# Tuning a minibinder against a VOC domain-containing protein

The target was a VOC domain-containing protein from Enterococcaceae: MIEPKIALFLTLDGKAQEAIQFYQETLDATLLFAITNQEYRERLDPTLEILAGQEQYLSHSILQIGDFQLQLADNPLVEGETIQRGNHLSLSLTLAESQIAQKLYQRLKQKGSQTIQAPSENAFAFFYASVRDPFGVIIQLTVEKEVDPSKKGE

The starting minibinder was: GLVGRDEEKVKEAIREFLIEEREEFGGDNSSVFDDPERLKAYVDMVYGSLIRKYLYHYALRNNR

A model of the two together, with the target as the first chain:
Amino acid sequence: MIEPKIALFLTLDGKAQEAIQFYQETLDATLLFAITNQEYRERLDPTLEILAGQEQYLSHSILQIGDFQLQLADNPLVEGETIQRGNHLSLSLTLAESQIAQKLYQRLKQKGSQTIQAPSENAFAFFYASVRDPFGVIIQLTVEKEVDPSKKGE
Amino acid sequence: GLVGRDEEKVKEAIREFLIEEREEFGGDNSSVFDDPERLKAYVDMVYGSLIRKYLYHYALRNNR
Repeated sequence: MIEPKIALFLTLDGKAQEAIQFYQETLDATLLFAITNQEYRERLDPTLEILAGQEQYLSHSILQIGDFQLQLADNPLVEGETIQRGNHLSLSLTLAESQIAQKLYQRLKQKGSQTIQAPSENAFAFFYASVRDPFGVIIQLTVEKEVDPSKKGE
Repeated sequence: GLVGRDEEKVKEAIREFLIEEREEFGGDNSSVFDDPERLKAYVDMVYGSLIRKYLYHYALRNNR
């Protein structure tokens, strides 16, 4: 049976290579594919027009974070519109242990993210934190508490 | 554009690019490059991702 595959596509204005490095260093992302405008024209589509100075901008890239794909490019999806940073979407990372979540939080902070909600414990989570990263993406880190194990499987 | 090009020729170009850049891609899963079926699946995944993006841009330019 074929199930839908979901990815997030992040459009950046020349910052895609920096973002890839950031996610590799902070979230243990694996780079699956990256192709610059110049490589794309040379290898795949010689009709691509490239503005001067944008030869090394990424035409497309694919990162794997756990079971999820984050796709990045420097070309806007809507021609003629500027990229606008929003606050409506976030990446929600559920992690196995608070020690892991704390390490990721510290790496995100050390690499320039701004804290929205500092690490804390509550009734539902051993660890919760959220940051806005240098590329405008909101990232939530959660370590969930088990609901009573006598009433729920693992 | 990428739309309308021979799919098998584009996939072969992607395959060659992935092999040439294998030190940059795939992280700890380098064995994928030694298994023809897994490499084909990798190429198919990249092709699909590119085509979906490229079809969107084509539709926008042609007022669709």

All structures, and all verdicts on binding, were computed rather than measured.

## Helix 1 and the N-terminal loop

The variant carrying F17Y/L60S matched its parent, the best design so far, in predicted binding. Binder F17, in helix 1, lay against target F33, I35, E39 and R43. Tyrosine kept those contacts and added hydrogen bonds to target E39 and the A34 backbone, while binder position 60 stayed peripheral. The new bonds may only have repaid the cost of taking the hydroxyl out of water. Ties were not carried forward.

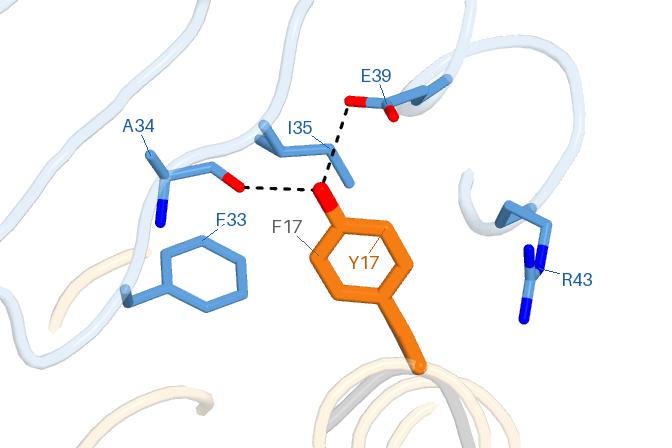
F17Y beside target F33, A34, I35, E39 and R43, with the old side chain gray, the new one orange and target residues blue. Each close-up shows one of several predicted models, with close polar atoms joined by dashes; a bond that most other predictions lack is treated as absent in the text.

R5N/I14V probably made no real difference to modelled affinity. Binder R5, in the N-terminal loop, had only grazed target L44 and P46, and asparagine made no lasting contact. In helix 1, valine brushed target L44 as isoleucine had, so there seemed little to lose.

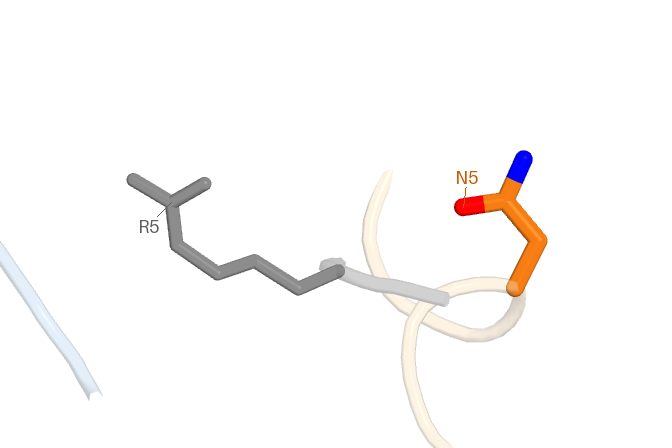
R5N, with the old binder laid onto the new pose and no target residue near enough to draw.

## Along the target's strands

In predicted binding, S49F was a step backward. Binder S49, in helix 3, hydrogen-bonded to target H60. Phenylalanine traded that bond for packing against target H60, S61, I62 and Q71, and binder K53 lost its bond to the target S59 backbone. The ring may have been too bulky for a helix sitting this close to the strands.

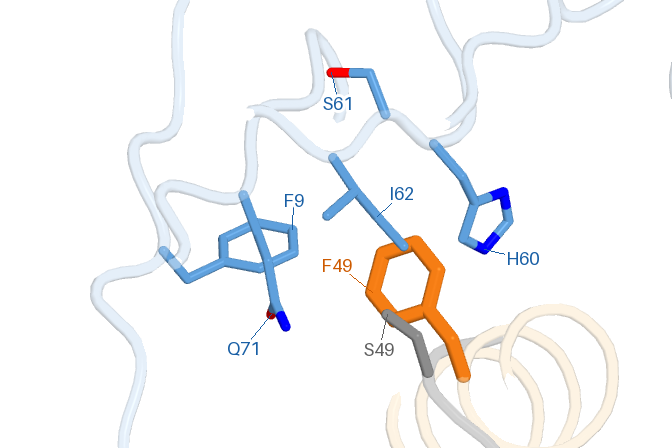
S49F among target F9, H60, S61, I62 and Q71.

F25V left the binder on par with the parent in computed binding. From its loop, binder F25 covered target L31, L32, F33 and A34. Valine reached only the two leucines, while binder F17 picked up target A34. A smaller hydrophobic side chain apparently sufficed.

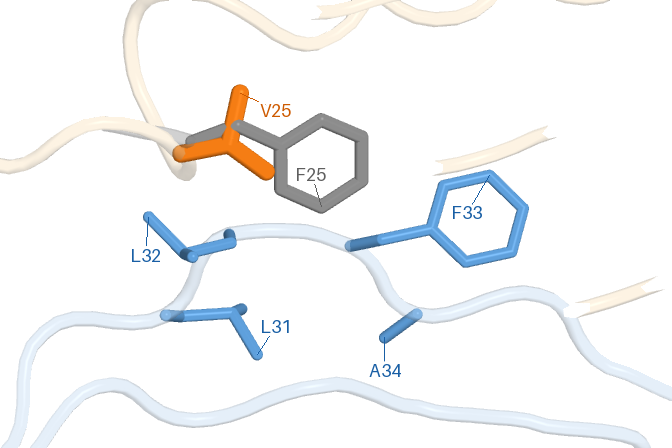
F25V against target L31, L32, F33 and A34.

The bottom line on L2W/S49F was much poorer predicted binding. Binder L2 had made a backbone hydrogen bond to target D45; tryptophan instead bonded to the target L44 backbone and leaned on L44 and D45. Binder F49 again gave up the bond to target H60. Since S49F alone had cost less, the tryptophan probably added to the damage.

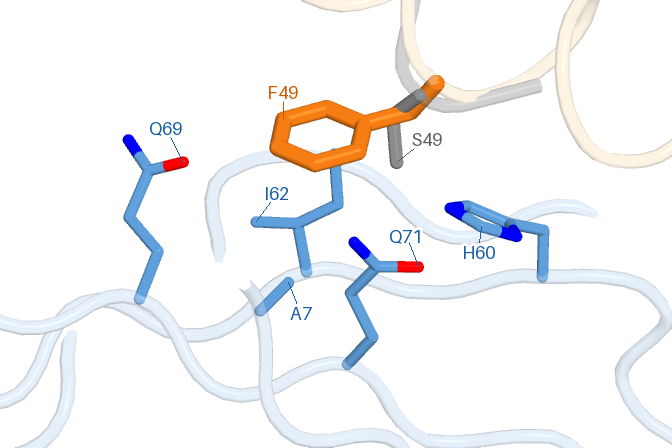
S49F in the double variant, near target H60, I62, Q69 and Q71.

With M45H in place, the binder was predicted to engage the target less well. Binder M45, in helix 3, rested on target L32 and I62. Histidine left both and hydrogen-bonded to target Q69, which suggests that a polar contact was a poor trade for flexible hydrophobic packing.

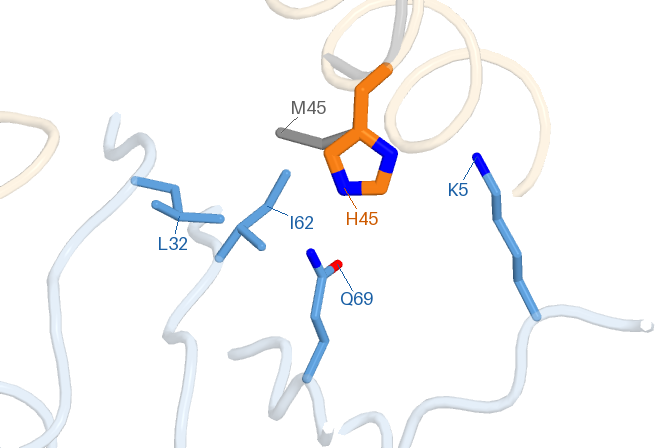
M45H with target K5, L32, I62 and Q69.

## The binder's loops

The variant carrying R5I bound as well as the parent in the predictions. Isoleucine dropped arginine's glancing contacts with target L44 and P46, and elsewhere binder L50 gained packing against target Y40. As with asparagine, the side chain at position 5 seemed to matter little.

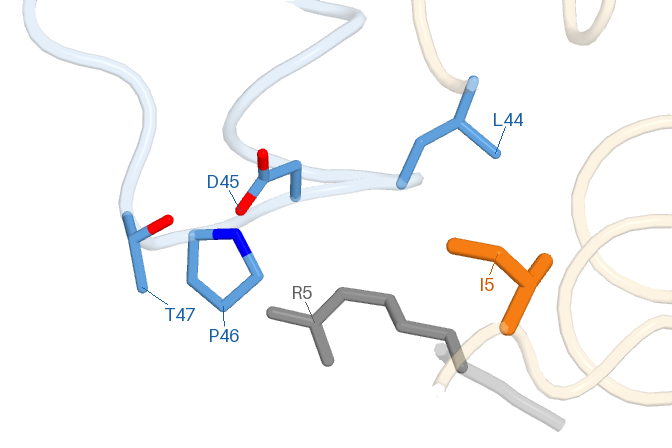
R5I near target L44, D45, P46 and T47.

F25Y/R61M came out as a probable loss in computed affinity. Binder Y25 kept target L31, L32 and F33 but ceded A34 to binder F17. In helix 3, methionine lost R61's faint contact with target E79. F25V had ceded the same alanine harmlessly, so the added hydroxyl or the lost positive charge seemed a likelier cause, though neither was tested alone.

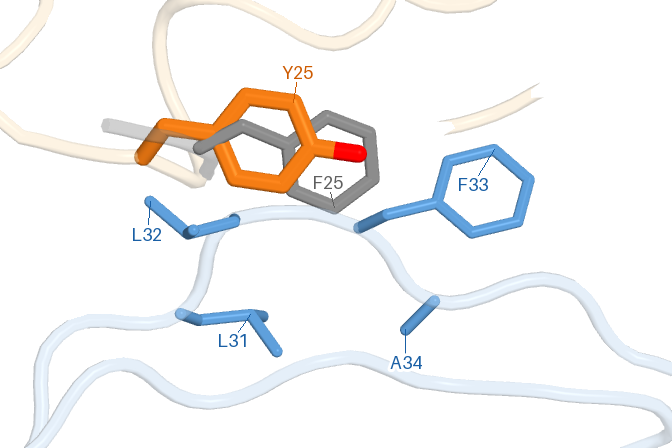
F25Y beside target L31, L32, F33 and A34.

E20K/F25D was a large step backward in predicted binding, and the variant could not be placed reliably on the target. In the parent, binder E20 in helix 1 formed a salt bridge with target R43, and binder F25 covered a hydrophobic strand. Lysine would face a like charge, and aspartate would bring a charge onto nonpolar surface. Either could have been responsible.

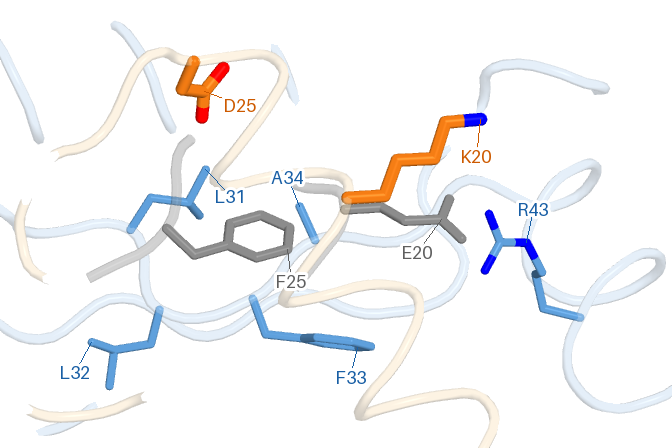
E20K/F25D laid onto the parent's pose, with target L31, L32, F33, A34 and R43.

## Helix 3 and the surface beneath it

Y42E made the binder far inferior to the parent in modelled binding. Binder Y42 both lay against target L32 and hydrogen-bonded to its backbone. Glutamate held no steady contact, presumably being too short for one job and too polar for the other.

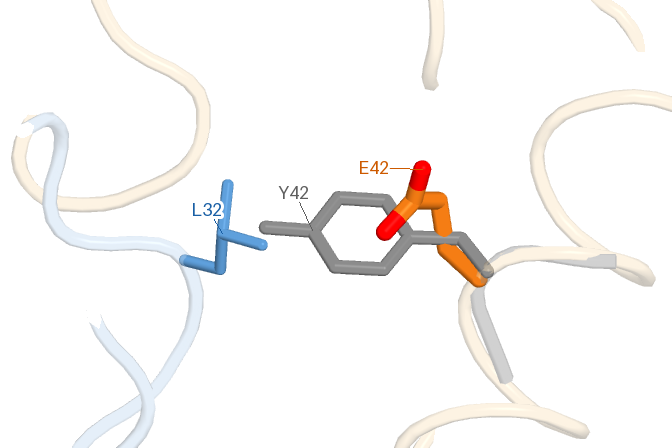
Y42E next to target L32.

For S49R/K53H, the computed verdict was poorer binding. Binder R49 replaced serine's bond to target H60 with one to Q69, and stretched across H60 and I62. Binder H53 kept lysine's packing against target F9 and H60 but lost the S59 backbone bond. The result fitted a preference for a small residue at binder position 49, without isolating it.

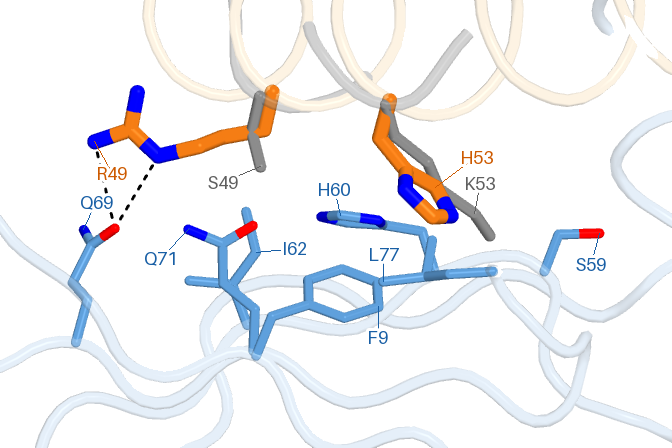
S49R/K53H amid target F9, S59, H60, I62 and Q69.

With R5E/K53E in place, the target was engaged about equally well in the predictions. Binder E5 made no stable contact. Binder E53 still lay against target F9 and H60, bonding to H60 instead of the S59 backbone, while binder S49 gained packing against target H60 and I62. Position 53 thus seemed to need neither its positive charge nor that backbone bond.

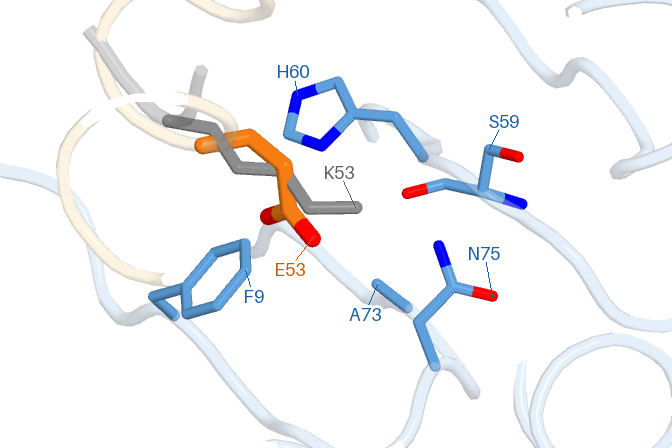
K53E with target F9, S59, H60, A73 and N75.

The variant carrying E20F/R61E fell far short of the parent in predicted binding, with no trustworthy bound structure. Phenylalanine could not keep the salt bridge to target R43, and binder E61 would bring a negative charge near target E79. Both variants lacking binder E20 fared very badly, but each carried a second mutation.

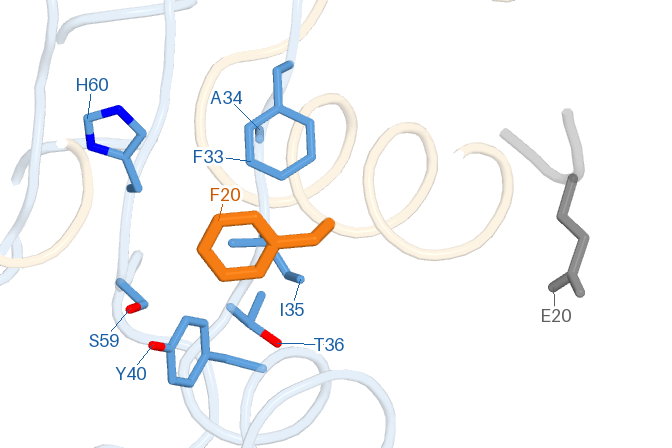
E20F laid onto the parent's pose, with target F33, A34, I35, T36, Y40, S59 and H60.

Y42L read as a likely loss in modelled affinity. Leucine only skimmed target L32 and could not make tyrosine's hydrogen bond to its backbone. The penalty was smaller than glutamate's, perhaps because a nonpolar side chain still suited the neighborhood.

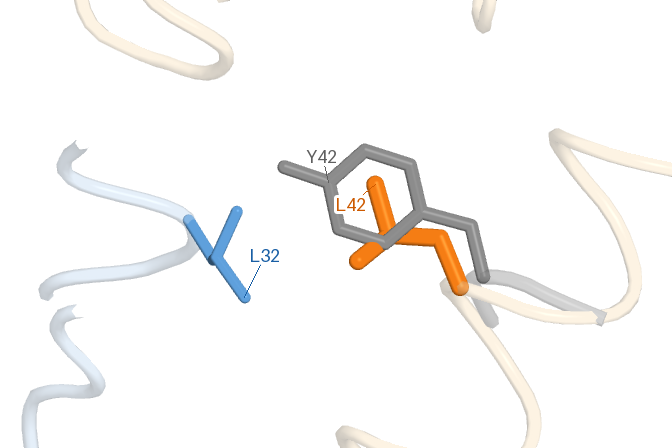
Y42L next to target L32.

In predicted binding, Y54E was an improvement, and this variant became the parent. Binder Y54 had scarcely reached target Y40. Glutamate sat near target D45, a like-charge pairing that does not explain a gain. The benefit may have been indirect: binder G1 gained a backbone hydrogen bond to target D45, and binder L2 settled against target L44.

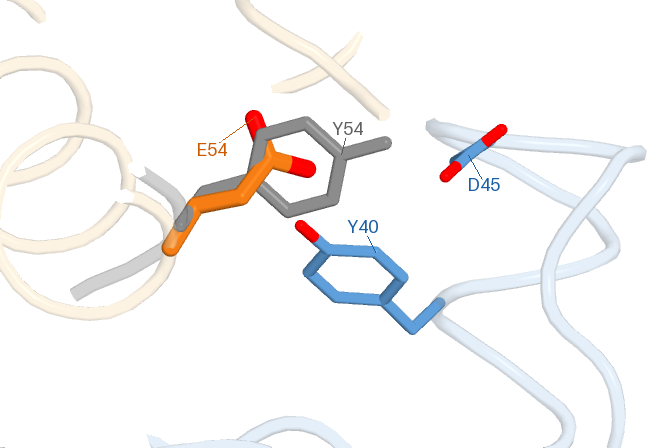
Y54E near target Y40 and D45.

## Where helix 1 meets its following loop

E24R/G26L made the binder superior to the Y54E parent in computed binding, and both mutations were kept. Binder E24 had made only a passing contact with target L31, whereas arginine formed a salt bridge with target E39 and hydrogen-bonded to the A34 backbone. Binder L26 preserved glycine's backbone-to-backbone bond with target L31 and added packing against L32. Either or both could have helped.

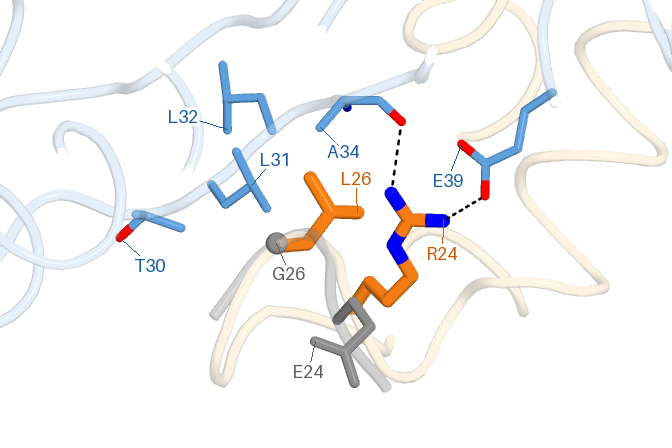
E24R/G26L with target T30, L31, L32, A34 and E39.

The upshot of L26V was far poorer predicted binding. Valine lost both the packing against target L32 and the backbone bond to L31. Glycine and leucine had each supported that bond, so valine's branching right beside the backbone may have disfavored the loop shape it required.

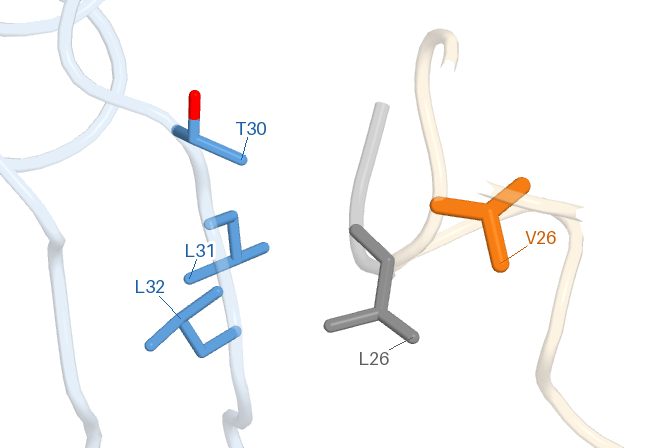
L26V beside target T30, L31 and L32.

## Helix 3 and the target's aromatic residues

With G4D/H57F in place, the binder was predicted to engage the target better, and this variant became the parent. Binder position 4 had no steady contact before or after. Binder H57 had by now only grazed target N75, P76 and L77, while phenylalanine lay against target F9.

Binder Y56 also reached target F9, and binder K53 and E54 gained hydrogen bonds to target S59 and Y40, respectively. The N-terminal loop lost links to target T47 and D45. Aromatic packing was a plausible source of the gain, although a role for G4D could not be excluded.

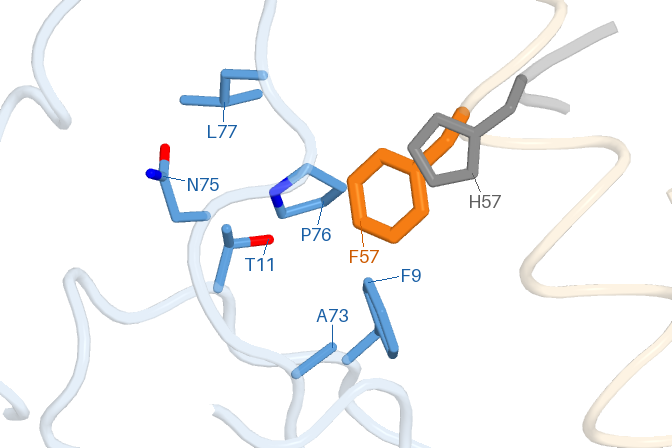
H57F among target F9, T11, A73, N75, P76 and L77.

The variant carrying L50S greatly underperformed the parent in predicted binding and had no dependable pose. Binder L50 had rested on target F33 and H60, amid helix 3's other contacts. Small, polar serine probably left a gap in that packing.

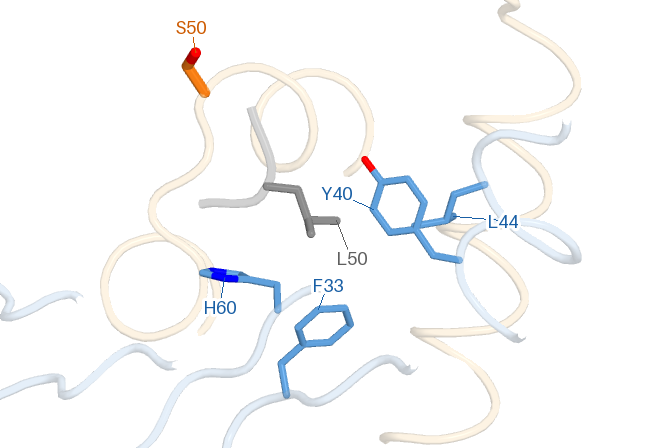
L50S laid onto the parent's pose, with target F33, Y40, L44 and H60.

## The whole interface

The best design combined G4D/E24R/G26L/Y54E/H57F and was predicted to bind far better than the start: GLVDRDEEKVKEAIREFLIEERERFLGDNSSVFDDPERLKAYVDMVYGSLIRKELYFYALRNNR

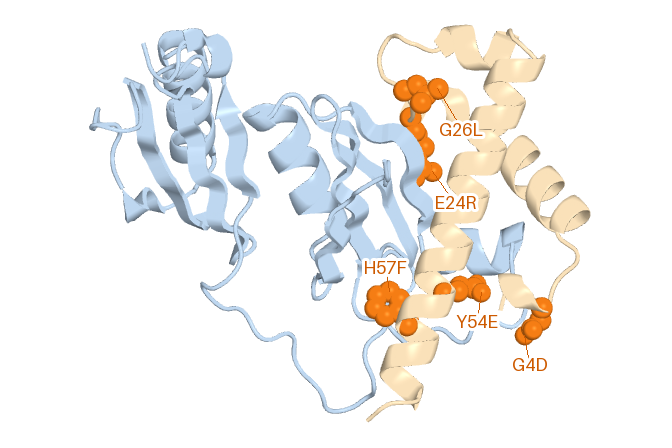
The final complex, with the target pale blue, the binder pale orange and side chains that differ from the start as orange spheres.

The predictions favored hydrophobic cover over the target's strands, secured by hydrogen bonds to their backbone. On the binder, that meant tyrosine at 42 and leucine at 26 against target L32, methionine at 45 across target L32 and I62, and leucine at 50 on target F33 and H60. Binder position 25 accepted phenylalanine or valine, 17 accepted phenylalanine or tyrosine, and 49 did best as a small serine.

Around this core, the favored design paired binder E20 with target R43, binder R24 with target E39, and binder F57 with target F9, though the evidence for each came from double mutations. Glutamate beat tyrosine at binder position 54, while 5 and 53 tolerated even a charge reversal.

The predictions disfavored bulk at binder position 49 and probably 2, valine at 26, polar replacements at 45 or 50, and removal of the tyrosine at 42.